# Reshaping a nanobody against a lipocalin-like domain-containing protein

The starting design is a nanobody (VHH) that meets its target, a lipocalin-like domain-containing protein, with one framework face and its CDR3 loop.

Starting binder: EVQLVESGGGLVQPGGSLRLSCAASGFTLGSHINSWVRQAPGKGLEWIGRIDSSGSTKYNPSLKSLVTISRDNSKNTLYLQMNSLRAEDTATYYCATEIDLGSGDGPDYWGQGTTVTVSS

Target: MKHVVLLLSLLLVLACSKSDDTVSPNNLIGTWRLITYCKPASSSTCMTVDVPSNKGVFITFNYAGEFNEFYENTKPVEYSFLGCFGGNYKTEGNNIRIMAACMSSMNGKLIPLLSLTGNRLVLNPYSTGEYVFIRR

In silico complex, binder last:
């Protein structure tokens, strides 16, 4: 059964998506490198952007509930996740709420967490497409 | 086309002062939230502060005594006045604007940045 666990997330008769037999949810902690994303273009569309391997856009989540975003060999006008630094986060079901100082909303931004494995993180901050990260 | 262009960076001695400018085109700065952000070499982005459409400012508490944000709406230009500069204030300084229609999600547009070097 458990090997067996490899597959199907959950307890439904649904065909196994134990693809999410992922490492634990606390595996969010650490530093993640943005590798590709669908940058919002119009109301419901986006444009795929691949981040060059020599450009670094990173986000961090730590045990103190802090979120950060930082850049190596690039800048927010070129490649970015939120383009906003410094703040707090919390997990809320299948979402991450990020509350950064640059945001005008008191509740921050609720971001769907589409996938989290040991080395891969997929977020959908604008509801238009995926932001794909690998662990640094 | 929305554009933000920072200027006024350069070399300055410790204890000196510098005023950075951010000229906006393609939109009206005074209708939105405008921010200054910096990144020192080897460090992450650090929020400096913002000014909203009413002219109300909010600052990073660790920088509040050193900086002043202002906006001249007739010139469509945002300013950052920095005083008593220290080596750790060496960074690339960016202006950013939240033009978003009510989302509240942070900056939508960024400038290219201007570099400030504080060195003896």
């Amino acid at each position: 059964m458990k090997h067996v666990v490899l597959l199907l997330s959950l307890l439904l008769v649904l065909a196994c998506s134990k693809s999410d037999d992922t490492v634990s949810p606390n595996n969010l902690i650490g530093t993640w490198r943005l590798i590709t994303y669908c940058k919002p273009a119009s109301s419901s569309t986006c444009m795929t952007v691949d981040v060059p391997s020599n450009k670094g856009v990173f986000i961090t989540f730590n045990y103190a509930g802090e979120f950060n975003e930082f850049y190596e060999n690039t800048k927010p006008v070129e490649y970015s996740f939120l383009g906003c630094f410094g703040g707090n986060y919390k997990t809320e079901g299948n979402n991450i709420r990020i509350m950064a100082a640059c945001m005008s909303s008191m509740n921050g931004k609720l971001i769907p967490l589409l996938s989290l494995t040991g080395n891969r993180l997929v977020l959908n901050p604008y509801s238009t497409g995926e932001y794909v990260f690998i662990r640094r | 086309e929305v554009q933000l262009v920072e200027s006024g960076g350069g070399l300055v001695q410790p204890g000196g002062s510098l005023r950075l400018s951010c000229a906006a085109s393609g939109f009206t700065l005074g209708s939105h939230i405008n921010s200054w952000v910096r990144q020192a070499p080897g460090k992450g982005l650090e929020w400096i502060g913002r000014i909203d459409s009413s002219g109300s400012t909010k600052y990073n508490p660790s920088l509040k005594s050193l900086v002043t944000i202002s906006r001249d709406n007739s010139k469509n230009t945002l300013y950052l006045q920095m005083n008593s500069l220290r080596a750790e204030d060496t960074a690339t300084y960016y202006c950013a604007t939240e033009i978003d229609l009510g989302s509240g999600d942070g900056p939508d547009y960024w400038g290219q940045g201007t570099t400030v070097t504080v060195s003896s």

All structures and binding effects here are computed, not measured, and may be mistaken. Residues are numbered sequentially along each chain, not by an antibody scheme.

Binder framework residues V37, L45, W47, Y94 and W110 cover a largely hydrophobic target patch that includes Y71, P76, V77 and F85. In CDR3, E98 hydrogen-bonds to target S104, D105 forms a salt bridge with target K109, and P107 rests on target C102. Each step modifies the incumbent, the best design so far.

## Step 1: G106→I and P107→W

Next to the incumbent, this variant is predicted to bind the target worse. Originally, G106 grazes target C102 and M103, while P107 lies against C102. The variant cannot be placed reliably, so its contacts offer no explanation. The starting design stays.

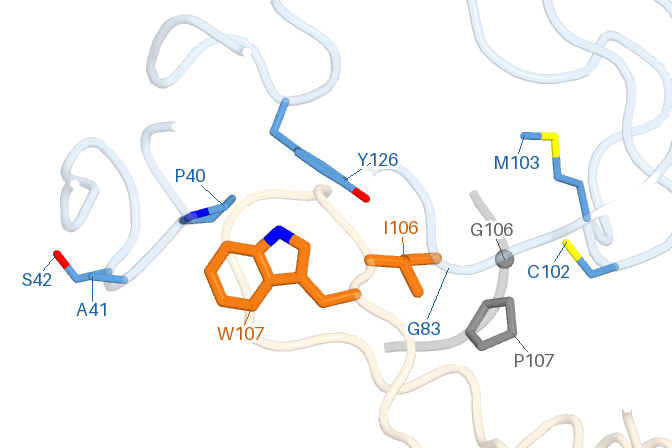
G106→I and P107→W, overlaid on the earlier pose near target C102, M103 and Y126, with old side chains gray, new ones orange and target residues blue. The close-ups each come from a single predicted structure, whose polar contacts are dashed; some don't hold up in repeat predictions, and the text doesn't count them.

## Step 2: I33→F and D108→F

The binder with these replacements is expected to bind more avidly than the incumbent. D108 has no lasting target contact, whereas F108 lies against target C84 and C102. In CDR1, F33 presses on target S104, which isoleucine only brushes. Trading a charge for a ring plausibly suits the nonpolar cysteines, although neither replacement is isolated here. Both carry forward.

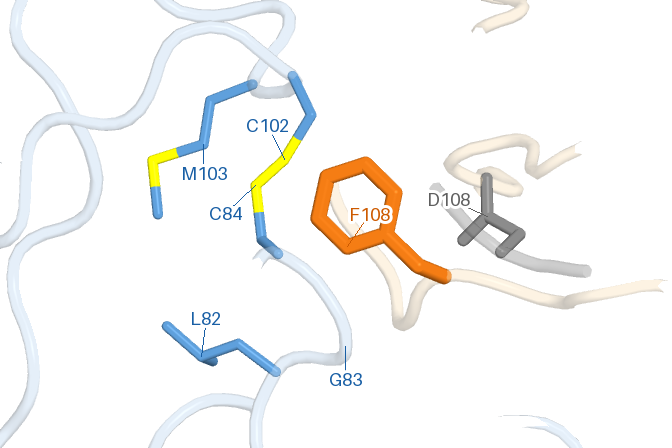
D108→F beside target L82, G83, C84, C102 and M103.

## Step 3: F33→T

Predicted affinity improves over the incumbent with F33→T. The small, polar threonine gives up most of the ring's contact with target S104, while binder Q112 gains contact with target V77. The local contacts do not explain the gain, but a ring at 33 appears unnecessary in this background. T33 is kept.

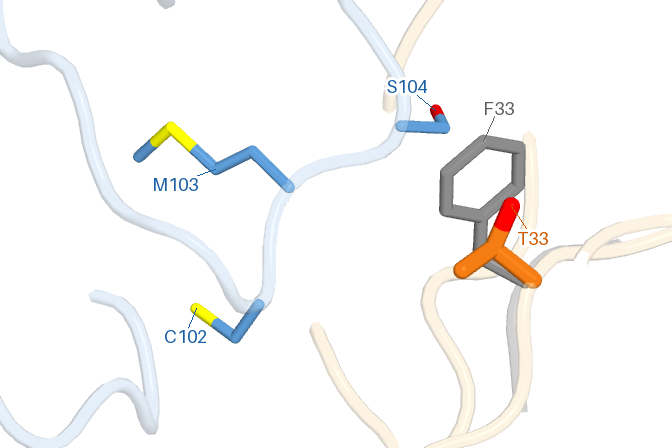
F33→T beside target C102, M103 and S104.

## Step 4: L29→I and G106→P

For the binder carrying this pair, modelled association is favored over the incumbent. CDR1 position 29 makes no sustained target contact with either side chain. G106 skims target Y126, and P106 skims both Y126 and K109. Its neighbour D105 now reaches target Y126 and S127, and binder E98 meets target M103. Proline restricts the backbone and may help position the loop. Both replacements stay.

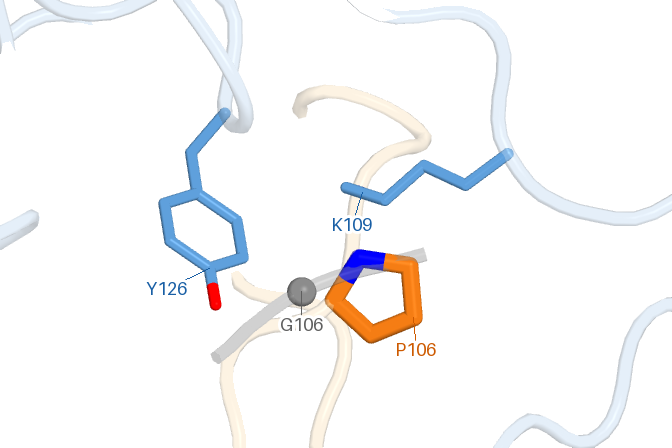
G106→P near target K109 and Y126.

## Step 5: R50→T and D105→G

Compared with the incumbent, this variant is predicted to bind better. In CDR2, T50 preserves arginine's hydrogen bond to the backbone of target A101. Position 105 gives up its salt bridge with target K109 and its bond to S127, and forms a backbone-to-backbone hydrogen bond with target Y126. Binder P106 settles onto target F81 and Y126. Lacking a side chain, glycine may let the loop lie closer. The pair is adopted.

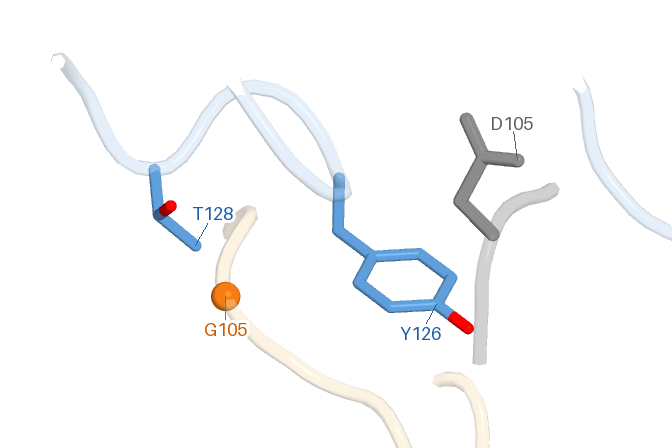
D105→G near target Y126 and T128, with the old binder overlaid on the new pose.

## Step 6: T50→N and P107→W

This binder is expected to bind less avidly than the incumbent. N50 retains the bond to target A101. Where P107 touches target Y126, W107 spreads across L82, M103, K109, I111 and P125 as well. However, binder P106 loses target F81, and binder W110 loses target S80. The bulky ring may win its contacts at the expense of others. Neither replacement is kept.

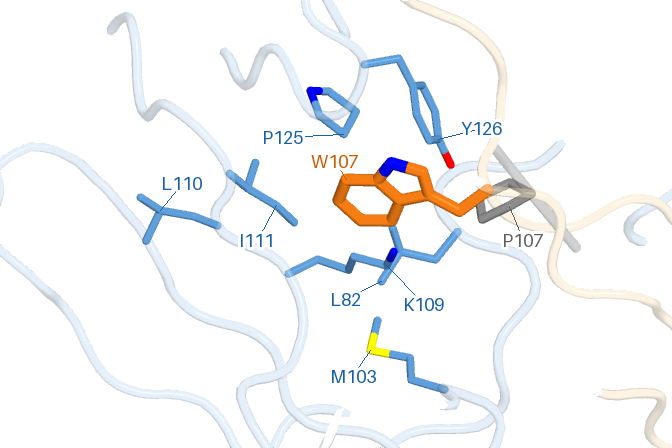
P107→W among target L82, M103, K109, I111, P125 and Y126.

## Step 7: T50→V and P106→W

Computed affinity falls sharply versus the incumbent. Valine has no hydroxyl, and the hydrogen bond to target A101 disappears. P106 nestles against target S80, F81, Y126 and T128, whereas W106 makes only a backbone hydrogen bond to target K109, and the binder shifts its pose. Tryptophan probably fits the proline's site poorly, though either loss could matter. The incumbent stands.

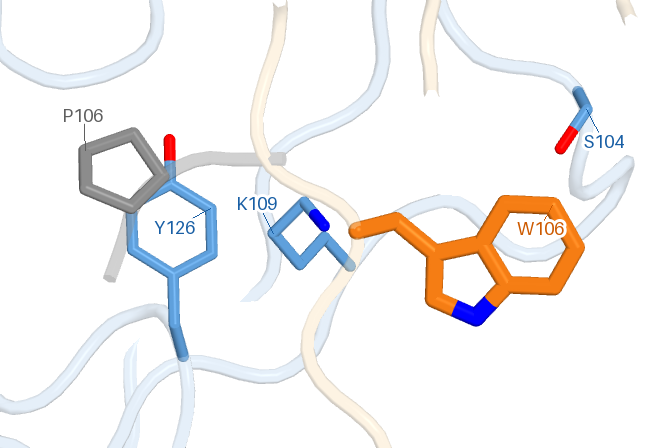
P106→W near target S104, K109 and Y126, with the old binder overlaid on the new pose.

## Step 8: F108→L

With F108→L, predicted association is strongly disfavored relative to the incumbent. The phenyl ring spans target L82, G83, C84, C102 and M103, but leucine reaches only C84. Binder P106 also loses target F81 and Y126. This single replacement suggests that hydrophobicity is not enough: the broad, flat ring seems both to fill the site and to support the loop. F108 remains.

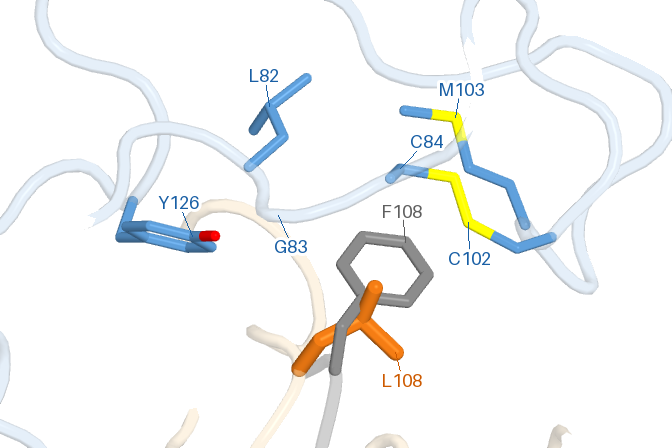
F108→L among target L82, G83, C84, C102 and M103.

## Step 9: P106→R and P107→T

Next to the incumbent, this variant is modelled to bind far worse. R106 exchanges proline's snug fit around target F81 and Y126 for a hydrogen bond to target S104, and T107 only grazes Y126. Removing both prolines likely loosens the loop while putting polar groups where nonpolar rings sat. Both replacements are dropped.

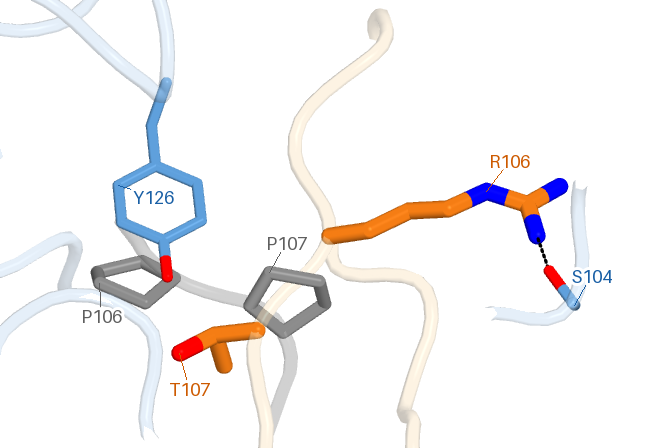
P106→R and P107→T near target S104 and Y126, with the old binder overlaid on the new pose.

## Step 10: G105→L and F108→V

The binder with this pair is expected to bind much less avidly than the incumbent. L105 loses glycine's backbone bond to target Y126. V108 merely brushes target L82, G83 and C84, and no longer reaches C102 or M103. This agrees with step 8, where a smaller aliphatic side chain also fares poorly, although L105 may share the cost. The incumbent is unchanged.

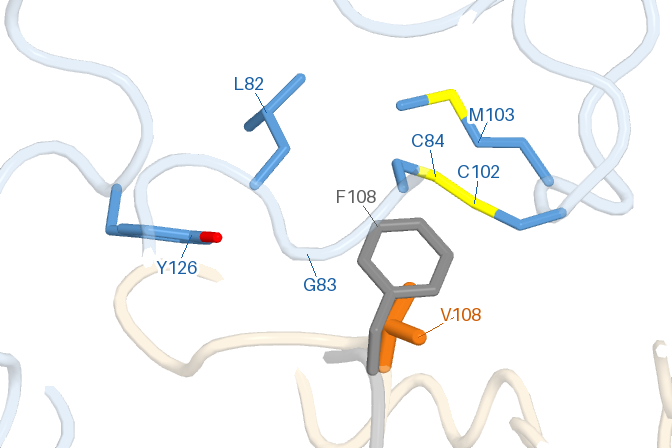
F108→V among target L82, G83, C84, C102 and M103.

## Step 11: T33→F and L101→F

Predicted affinity rises above the incumbent's. T33 lightly touches target A101, C102 and S104, while F33 sits firmly against M103 and S104. Binder position 101 has no stable target contact before or after.

Step 3 favors the opposite change at 33, so phenylalanine is not simply superior. The altered CDR3 may now suit the ring, or F101 may help indirectly. Both replacements carry forward.

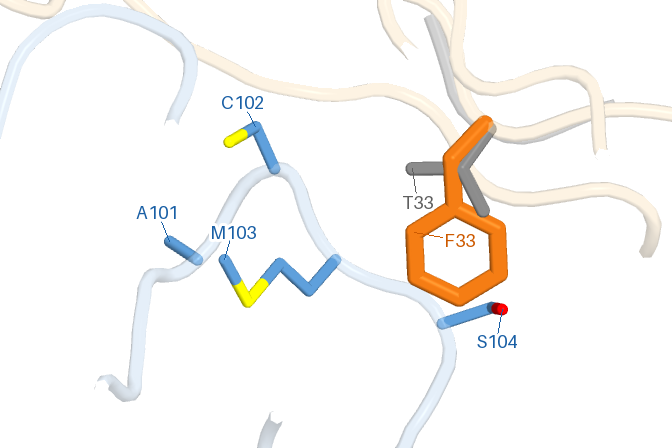
T33→F beside target A101, C102, M103 and S104.

## Step 12: F33→Y and G104→R

For this binder, computed association is on par with the incumbent. Y33 keeps the contacts with target M103 and S104. G104 hardly meets target Y126, whereas R104 lies along target P40, S43, S44 and S127 and hydrogen-bonds to the nearby target backbone. The cost of ordering and desolvating arginine may cancel those gains. The incumbent is retained.

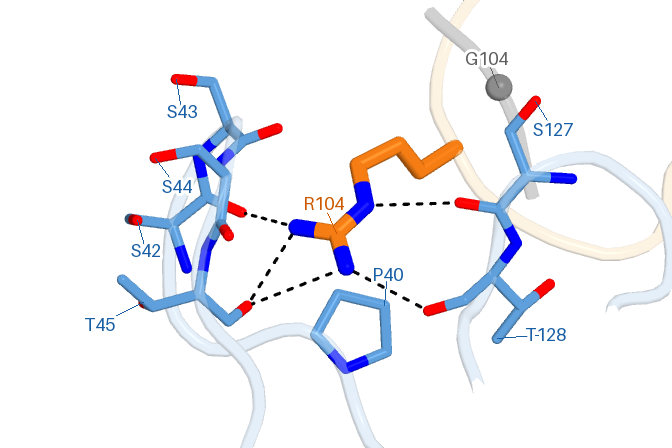
G104→R near target P40, S42 to T45, S127 and T128.

## Step 13: G104→L and P107→F

Against the incumbent, this variant is predicted to bind far worse. L104 trades a glancing contact with target Y126 for S43 and T128, and F107 keeps Y126 while adding target P40. Meanwhile, binder Q39 and L45 lose their hydrogen bonds to the target strand bearing N68, E69 and Y71. Extra bulk in CDR3 may unseat the framework. Neither replacement stays.

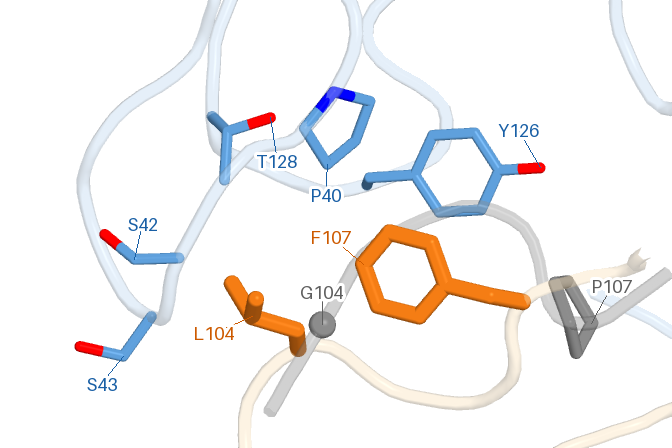
G104→L and P107→F near target P40, S43, Y126 and T128.

## Step 14: S35→T and P107→A

This binder is expected to bind less avidly than the incumbent. In CDR1, T35 firms up serine's faint contact with target C102, and A107 still rests on target Y126. Yet binder L45 again loses its bonds to target N68 and E69. Proline's value may therefore lie in shaping the backbone, though T35 could also be responsible. The pair is set aside.

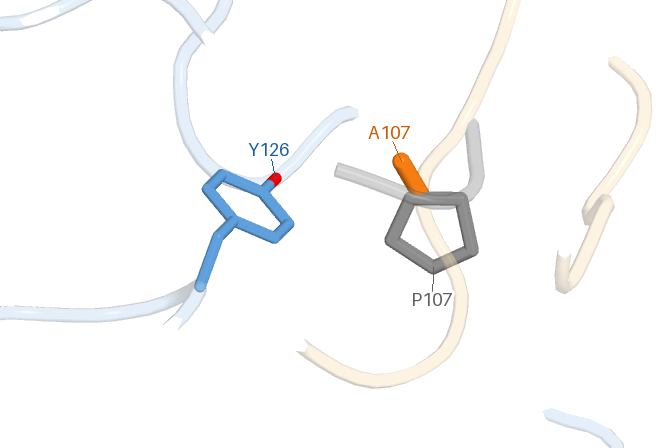
P107→A beside target Y126.

## Step 15: G105→D and P107→I

Modelled affinity diminishes versus the incumbent. D105 restores the salt bridge with target K109 but forfeits the backbone bond to Y126. I107 leaves target Y126 for P40, and binder P106 loses target F81, Y126 and T128. The charge pair apparently cannot repay the lost loop packing, and neither replacement is taken up.

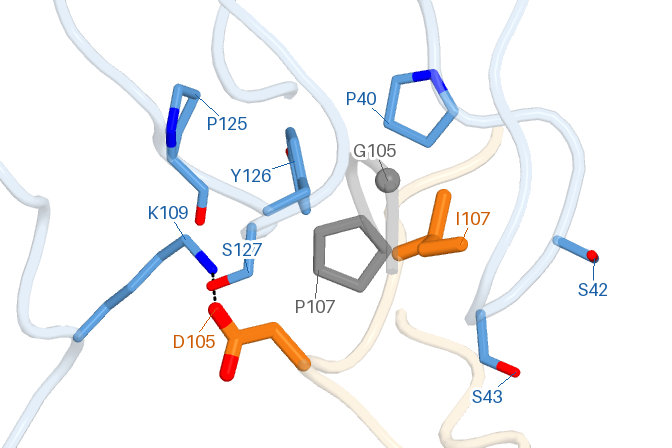
G105→D and P107→I near target P40, K109 and Y126, with the old binder overlaid on the new pose.

## The resulting design

The best design is the incumbent from step 11, which has a confidently modelled interface and is predicted to bind far better than the start. It carries L29→I, I33→F, R50→T, L101→F, D105→G, G106→P and D108→F.

Final binder: EVQLVESGGGLVQPGGSLRLSCAASGFTIGSHFNSWVRQAPGKGLEWIGTIDSSGSTKYNPSLKSLVTISRDNSKNTLYLQMNSLRAEDTATYYCATEIDFGSGGPPFYWGQGTTVTVSS

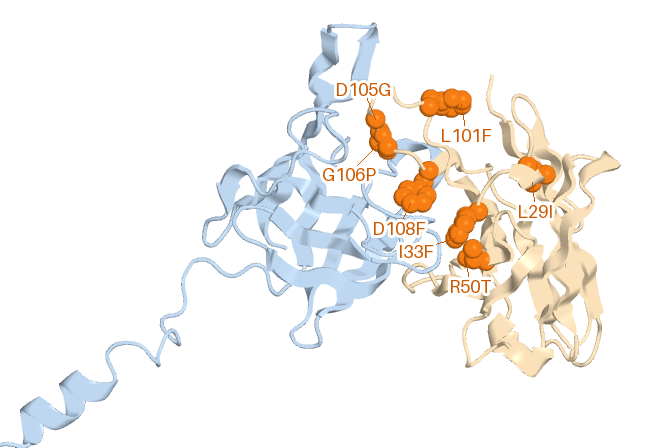
The final complex, with the target pale blue, the binder pale orange and side chains that differ from the start as orange spheres.

## What this target wants from a binder

The predictions favor a compact CDR3 segment followed by an aromatic ring. Binder G105 bonds to the backbone of target Y126, P106 covers target F81, Y126 and T128, and P107 also leans on Y126. F108 fills the site around target C84, C102 and M103. The evidence is clearest for F108, since the other three change only in paired replacements.

The favored designs also keep the framework seated, with hydrophobic V37, L45 and W47 around target F85 and W110 against target P76 and V77. Binder E98 supplies hydrogen bonds to target S104. Nearby, position 33 can take threonine or an aromatic ring, depending on its surroundings.

The predictions argue against smaller aliphatic side chains at 108, replacing either proline, and giving up G105 for a salt bridge or added bulk. Extra contacts from a large side chain appear to be a poor trade when the loop or framework loses its existing fit.